# Interface edits in a nanobody modeled against a MerR family regulator

## Starting design

The starting design is a 116-residue nanobody that sits against a largely helical surface of a MerR family transcriptional regulator from Eubacteriales. All structures and binding effects are computed, and none has been tested experimentally.

Target, possibly a single domain: MYSAKEAAEMTGLTTATLRYYEKEQLLPAIERTEQRYRQYSDTDIEWINMVQCLRMANVPIRSIREYIL

Starting binder: EVQLVESGGGLVQAGGSLRLFCAASGFTVSSHLMAWLRQAPGKRREWVALILSSGDTRYADSVKDRFTISRDNAKNTVSLQMNSLKPEDTAIYFCARVAGPSNTLWGQGTQVTVSS

Numbering is sequential along each chain, with no antibody scheme applied. Binder Leu33 (CDR1), Leu50 (CDR2) and Val98 (CDR3) cover target Asn49, Met50 and Cys53. In CDR2, Leu52 and Ser53 meet target Glu46, and Arg58 reaches the target's Tyr67 backbone. CDR3 hydrogen-bonds to the target backbone from Glu9 to Thr11. Framework Trp47 rests on target Leu54, Ala57 and Tyr67, while Arg44 and Arg45 engage target Asn58.

Each variant edits the incumbent, the best design so far, and is compared with it. Edits always name binder residues.

## Leu33Gln/Tyr59Phe

Leu33 lies against target Asn49 and Met50, and Tyr59 in CDR2 grazes target Tyr67. The pair is a predicted loss for binding. The variant cannot be placed reliably; a polar amide may be a poor partner for Met50.

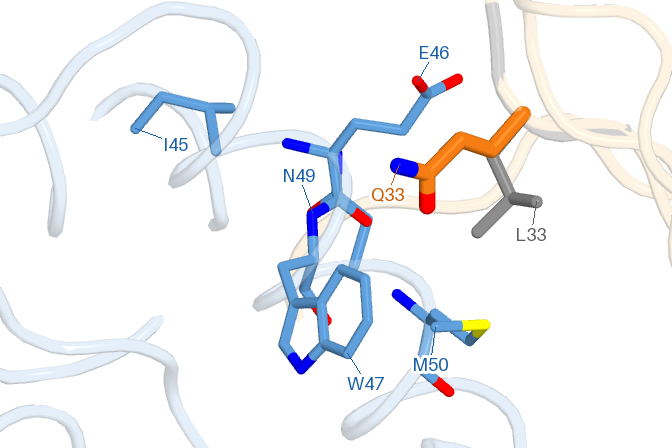
Leu33Gln overlaid on the incumbent's pose near Asn49 and Met50, with the old side chain gray, the new one orange and target residues blue. Here and below, any dashes link polar atoms that lie close in one sampled model; the text follows the consensus of the predictions, so the two can differ.

## Leu33Arg/Val98Leu

Leu33 and Val98 share target Asn49, and also touch target Met50 and Cys53, respectively. For modeled binding, these edits are detrimental. No dependable pose emerges. Burying a charge and enlarging a neighbor could each disrupt the fit.

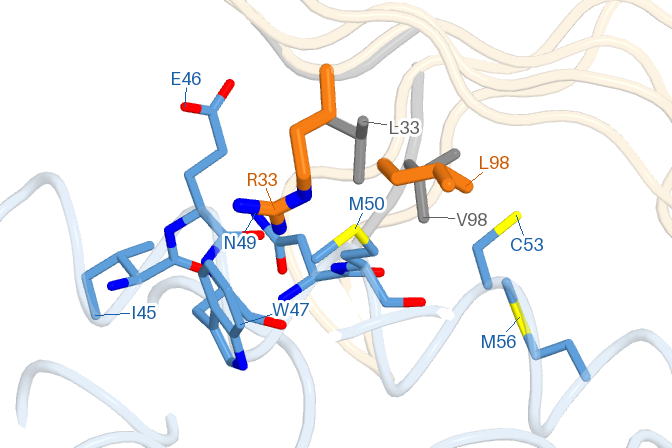
Leu33Arg/Val98Leu overlaid on the incumbent's pose near Asn49, Met50 and Cys53.

## Leu33Tyr/Leu50Tyr

Both leucines contact target Met50, and Leu50 also reaches target Cys53. The tyrosines leave the nanobody a weaker binder in the model. Its placement is uncertain, perhaps because the rings need more room than this helix face allows.

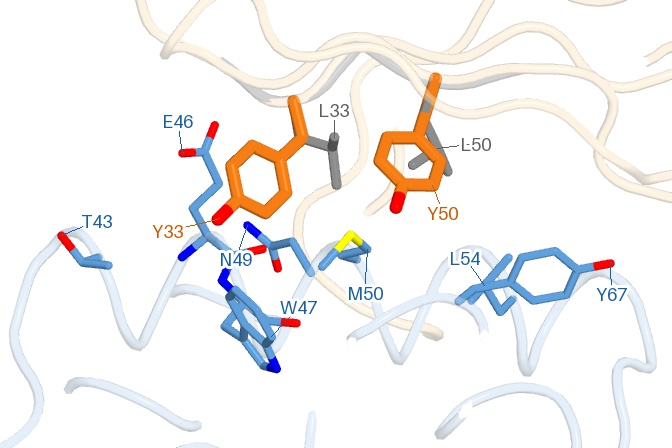
Leu33Tyr/Leu50Tyr overlaid on the incumbent's pose near Asn49, Met50 and Leu54.

## Ala35Asp/Val98Phe

Ala35 in CDR1 brushes target Cys53, which Val98 contacts more fully. This variant is expected to bind more weakly than the incumbent. Its contacts are unresolved, but a carboxylate or a bulky ring could be difficult to bury beside the cysteine.

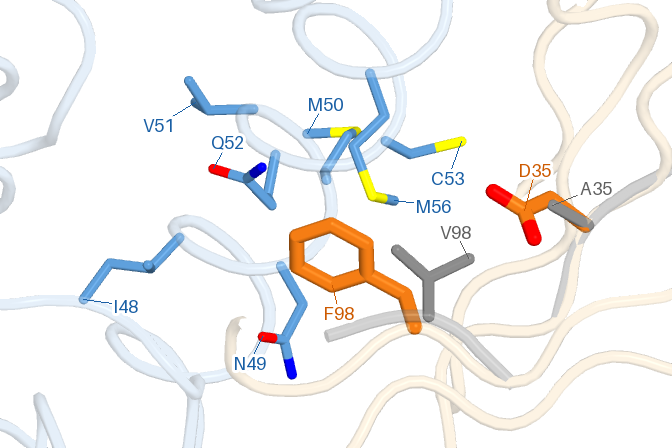
Ala35Asp/Val98Phe overlaid on the incumbent's pose near Asn49 and Cys53.

## Leu33Ser/Leu52Arg

Leu33 covers target Asn49 and Met50, while Leu52 leans on target Glu46. According to the prediction, the variant binds worse. Arginine could in principle pair with Glu46, but no reliable pose is found. Serine may leave too little nonpolar surface against Met50.

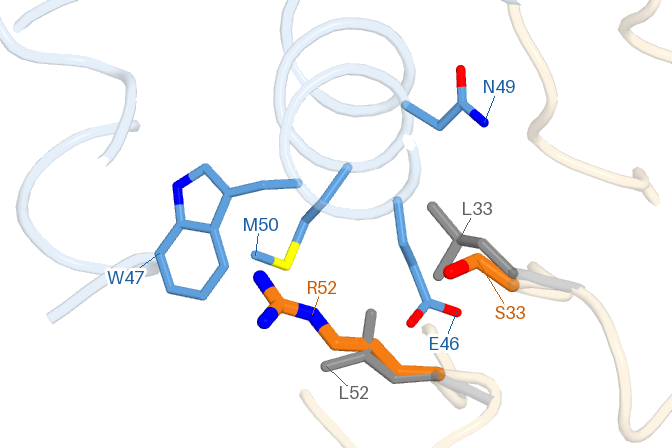
Leu33Ser/Leu52Arg overlaid on the incumbent's pose near Glu46, Asn49 and Met50.

## Ser53Val/Ala99Leu

Ser53 hydrogen-bonds to target Glu46 through both backbone and side chain. Ala99 in CDR3 only skims target Thr11, Asn49, Gln52 and Met56. With these edits, modeled binding is plausibly worse. The pose is uncertain; valine necessarily gives up the hydroxyl bond, while leucine's effect is unknown.

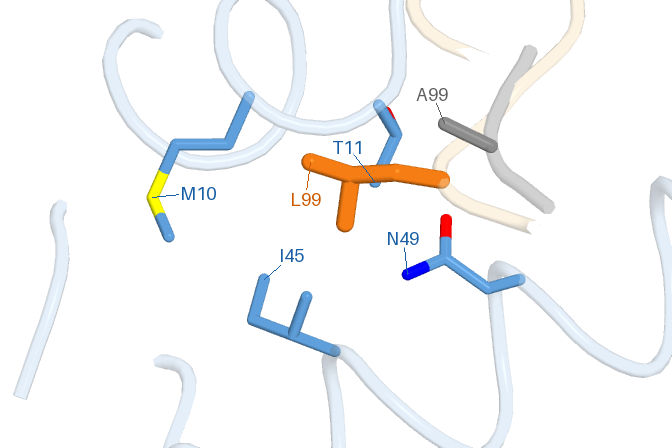
Ala99Leu near target Met10, Thr11, Ile45 and Asn49.

## Tyr59Trp/Ala99Trp

Tyr59 makes slight contact with target Tyr67, as Ala99 does with target Thr11, Asn49, Gln52 and Met56. The pair is a large predicted gain for binding and becomes the incumbent.

Trp99 rests against target Met10, Ile45 and Asn49 and hydrogen-bonds to the Met10 backbone. Trp59 still only grazes Tyr67. Binder Asp61 and Gly100 gain backbone hydrogen bonds to target Tyr67 and Asn49, respectively, while binder Trp47 loses target Ala57. The indole at 99, combining a broad nonpolar face with a hydrogen-bond donor, is the likelier contributor, although the edits are not separated.

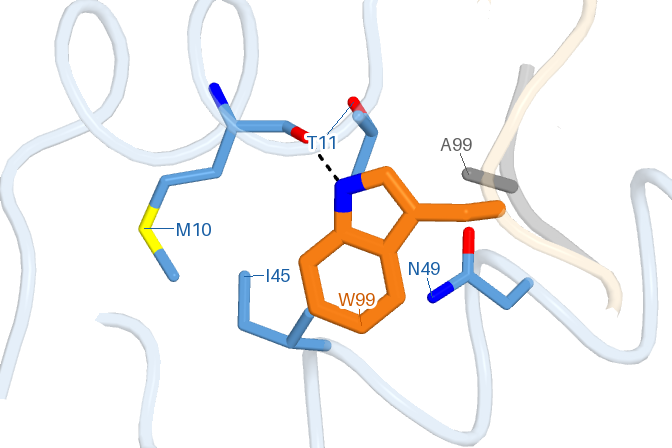
Ala99Trp near target Met10, Thr11, Ile45 and Asn49.

## His32Asn/Pro101Lys

His32 in CDR1 brushes target Glu46, and Pro101 in CDR3 lies against target Gly12, Leu13 and Gln52. For predicted binding, the pair is beneficial, and both edits are carried forward.

Asn32 remains marginal. Lys101 keeps the Leu13 contact and forms a backbone-to-backbone hydrogen bond with target Thr11. Unlike proline, lysine has a backbone NH, which may matter more here than its charge. The gain comes despite Trp99 losing its Asn49 contact and binder Asp61 approaching the like-charged target Glu66.

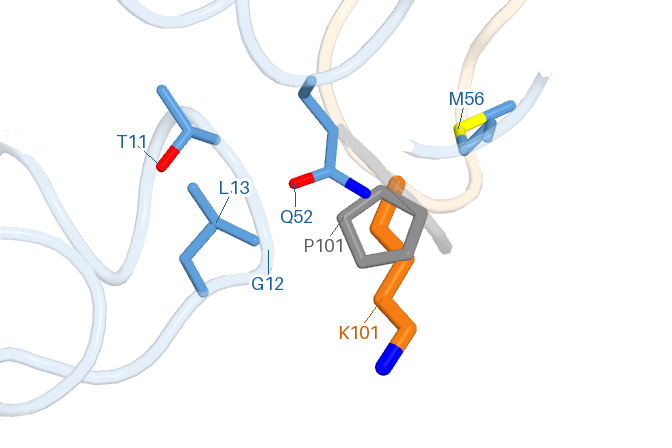
Pro101Lys near target Thr11, Gly12, Leu13 and Gln52.

## Ser53Lys/Trp99Ile

Ser53 bonds to target Glu46, while Trp99 contacts target Ile45 and bonds to the Met10 backbone. These edits leave a much weaker predicted binder.

Lys53 keeps the backbone bond and lies along Glu46, but the hydroxyl bond is gone. Ile99 only skims target Met10, Thr11 and Asn49. Binder Leu52 loses target Met50 and Arg58 loses target Ile68, although Arg45 regains a backbone bond to target Asn58. Isoleucine probably cannot replace the indole's reach or its donor.

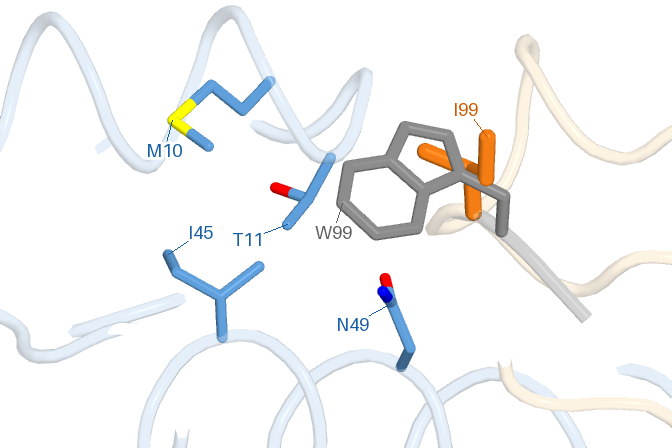
Trp99Ile near target Met10, Thr11, Ile45 and Asn49.

## Trp59Tyr/Trp99Gly

Trp59 grazes target Tyr67, whereas Trp99 engages target Met10 and Ile45. This variant is expected to bind far more weakly. Tyr59 touches as lightly as Trp59 did, but Gly99 retains only a faint contact with target Asn49, and the bond from Lys101 to target Thr11 disappears. This suggests that Trp99 also steadies the neighboring loop.

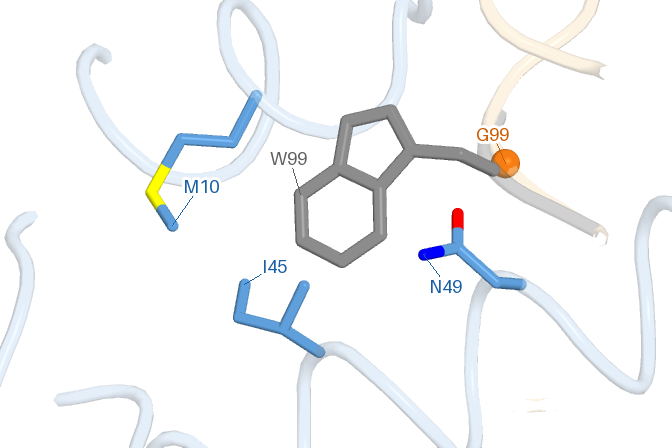
Trp99Gly near target Met10, Ile45 and Asn49.

## Leu33His/Gly100Thr

In the incumbent, Leu33 contacts target Glu46, Asn49 and Met50, and the Gly100 backbone bonds to Asn49. The prediction has this variant binding far worse. It cannot be positioned with confidence. A polar ring may fit poorly at 33, and threonine may restrict the CDR3 backbone.

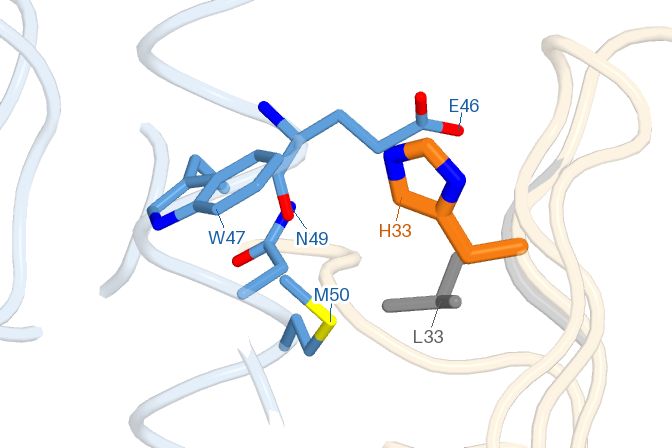
Leu33His overlaid on the incumbent's pose near Glu46, Asn49 and Met50.

## Leu52Ile/Gly100Asn

Leu52 spans target Glu46 and Met50, and Gly100 bonds to target Asn49. With both replaced, modeled binding is plausibly much worse.

Ile52 keeps only Glu46. Asn100 touches target Thr11 but loses the Asn49 bond, and Lys101 loses its bond to Thr11. Binder Thr104 gains target Met56, while Arg58 no longer rests on target Ile68. A side chain at 100 may shift the loop away from its backbone partners.

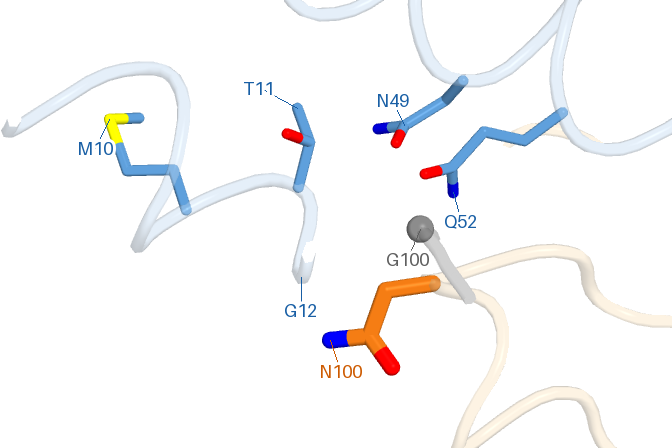
Gly100Asn near target Thr11, Asn49 and Gln52.

## Leu33Phe/Arg58Glu

Leu33 sits on target Glu46, Asn49 and Met50. Arg58 bonds to the backbone of target Tyr67 and Ile68 and rests against Ile68. The pair is a large predicted loss, with no trustworthy pose. Glutamate cannot donate to backbone carbonyls as arginine does, and phenylalanine, although nonpolar, may be too bulky.

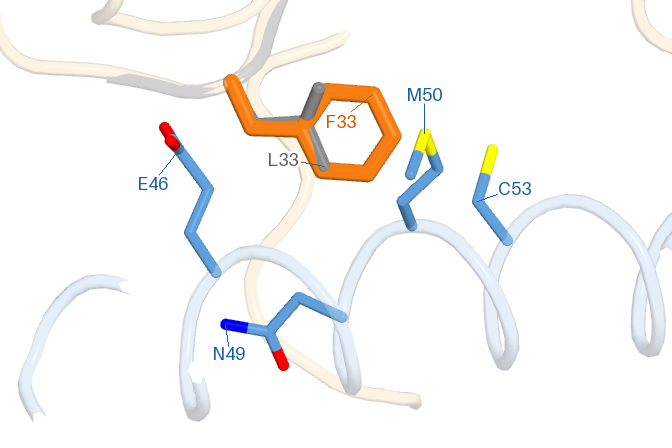
Leu33Phe overlaid on the incumbent's pose near Glu46, Asn49 and Met50.

## Leu52Arg/Ser53Lys

Leu52 contacts target Glu46 and Met50, and Ser53 hydrogen-bonds to Glu46. For predicted binding, the pair is about neutral, so the incumbent stays.

Arg52 forms a salt bridge with Glu46, keeps Met50 and reaches target Trp47. Lys53 preserves the backbone bond and lies against Glu46. Binder Asp61 no longer crowds target Glu66, but the serine hydroxyl bond and Arg58's packing against target Ile68 are lost, so gains and losses may cancel. This tolerance suggests that Leu33Ser and Trp99Ile were the costlier partners when these edits appeared earlier.

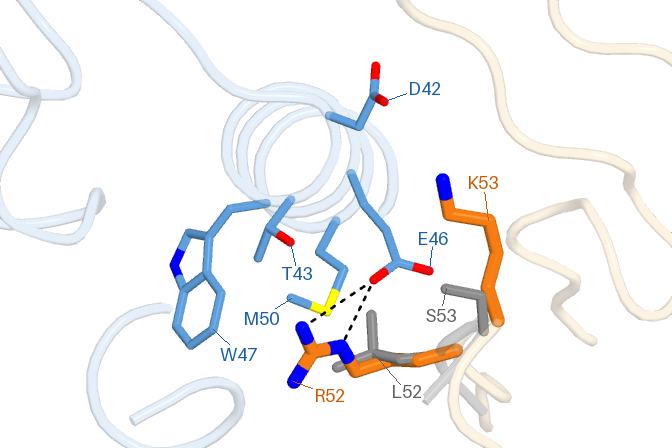
Leu52Arg/Ser53Lys near target Glu46, Trp47 and Met50.

## Ser54Lys/Gly100Leu

Ser54 in CDR2 lightly touches target Glu46, and Gly100 bonds to target Asn49. The edits leave a far weaker binder in the model. No reliable pose shows whether lysine reaches Glu46; leucine may crowd CDR3 where it approaches the target.

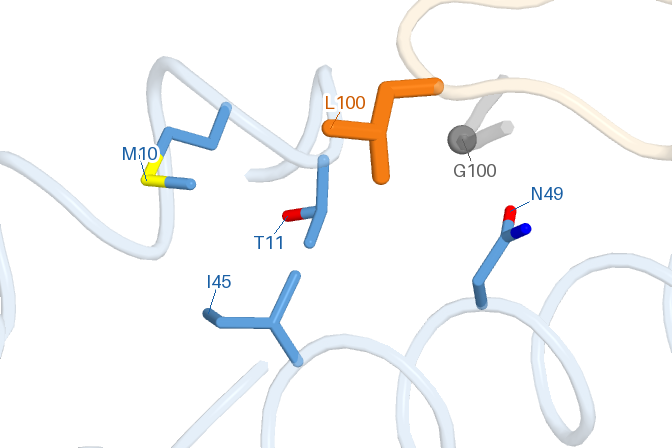
Gly100Leu near target Met10, Thr11, Ile45 and Asn49.

## Leu50Arg/Gly100Val

Leu50 rests on target Met50, and Gly100 supplies its backbone bond to target Asn49. Much weaker binding is expected of this variant, and its placement is unresolved. Arginine brings charge to a nonpolar contact, while valine may limit the loop's backbone freedom.

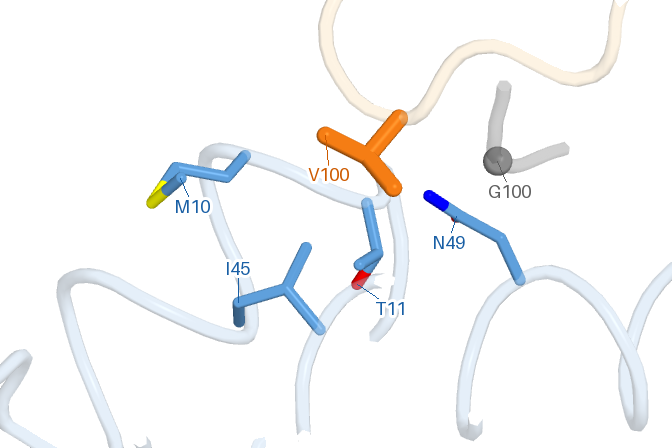
Gly100Val overlaid on the incumbent's pose near Met10, Thr11 and Asn49.

## Arg58Val/Trp99Gln

Arg58 bonds to the backbone at target Tyr67 and Ile68, and Trp99 engages target Met10 and Ile45. According to the prediction, the variant binds far worse. No dependable pose results, possibly because both ends of the interface weaken: valine has no side-chain donor, and glutamine lacks the indole's nonpolar face.

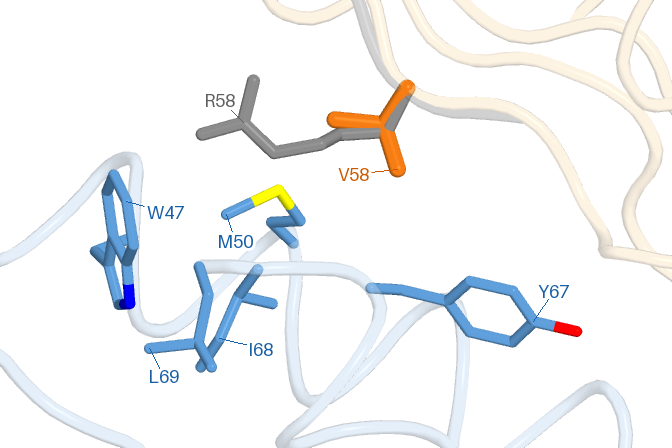
Arg58Val overlaid on the incumbent's pose near Tyr67, Ile68 and Leu69.

## Leu33Ser/Trp99Tyr

Leu33 covers target Glu46, Asn49 and Met50, while Trp99 meets target Ile45 and the Met10 backbone. With these edits, modeled binding is plausibly far worse, and the pose is uncertain. Tyrosine places its donor differently from tryptophan, but Leu33Ser also appears in an earlier weaker variant and could account for the loss.

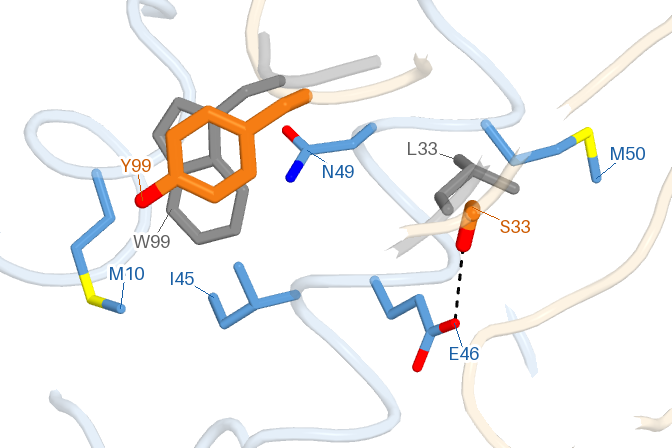
Leu33Ser/Trp99Tyr near target Met10, Ile45, Asn49 and Met50.

## Final design

The best design overall carries His32Asn/Tyr59Trp/Ala99Trp/Pro101Lys. It is predicted to bind far better than the starting design, with moderate confidence in the modeled interface.

Final binder: EVQLVESGGGLVQAGGSLRLFCAASGFTVSSNLMAWLRQAPGKRREWVALILSSGDTRWADSVKDRFTISRDNAKNTVSLQMNSLKPEDTAIYFCARVWGKSNTLWGQGTQVTVSS

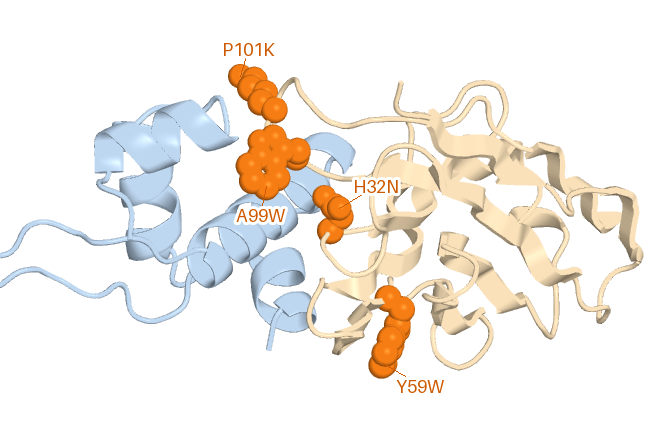
The final complex, with the target pale blue, the binder pale orange and side chains that differ from the start as orange spheres.

## What the target wants from a binder

Because every variant pairs edits, preferences at individual positions are inferences. In CDR3, the predictions favor tryptophan at 99, covering target Ile45 and bonding to the Met10 backbone. They favor glycine at 100, whose backbone meets target Asn49, and a residue such as lysine at 101 that can form a backbone bond with target Thr11.

Over target Asn49, Met50 and Cys53, they favor moderately sized aliphatic side chains: binder Leu33, Leu50 and Val98. Toward the target's C terminus, they favor a long donor, Arg58, for the Tyr67 and Ile68 backbone, with framework Trp47 against target Leu54 and Tyr67. The edge at target Glu46 is more permissive, accepting Leu52/Ser53 or Arg52/Lys53 with similar predicted binding. Binder positions 32 and 59 make little contact and show no clear preference.

The predictions argue against adding a side chain at 100, shrinking Trp99, removing the donor at 58, or placing polar, charged or aromatic residues in the aliphatic center.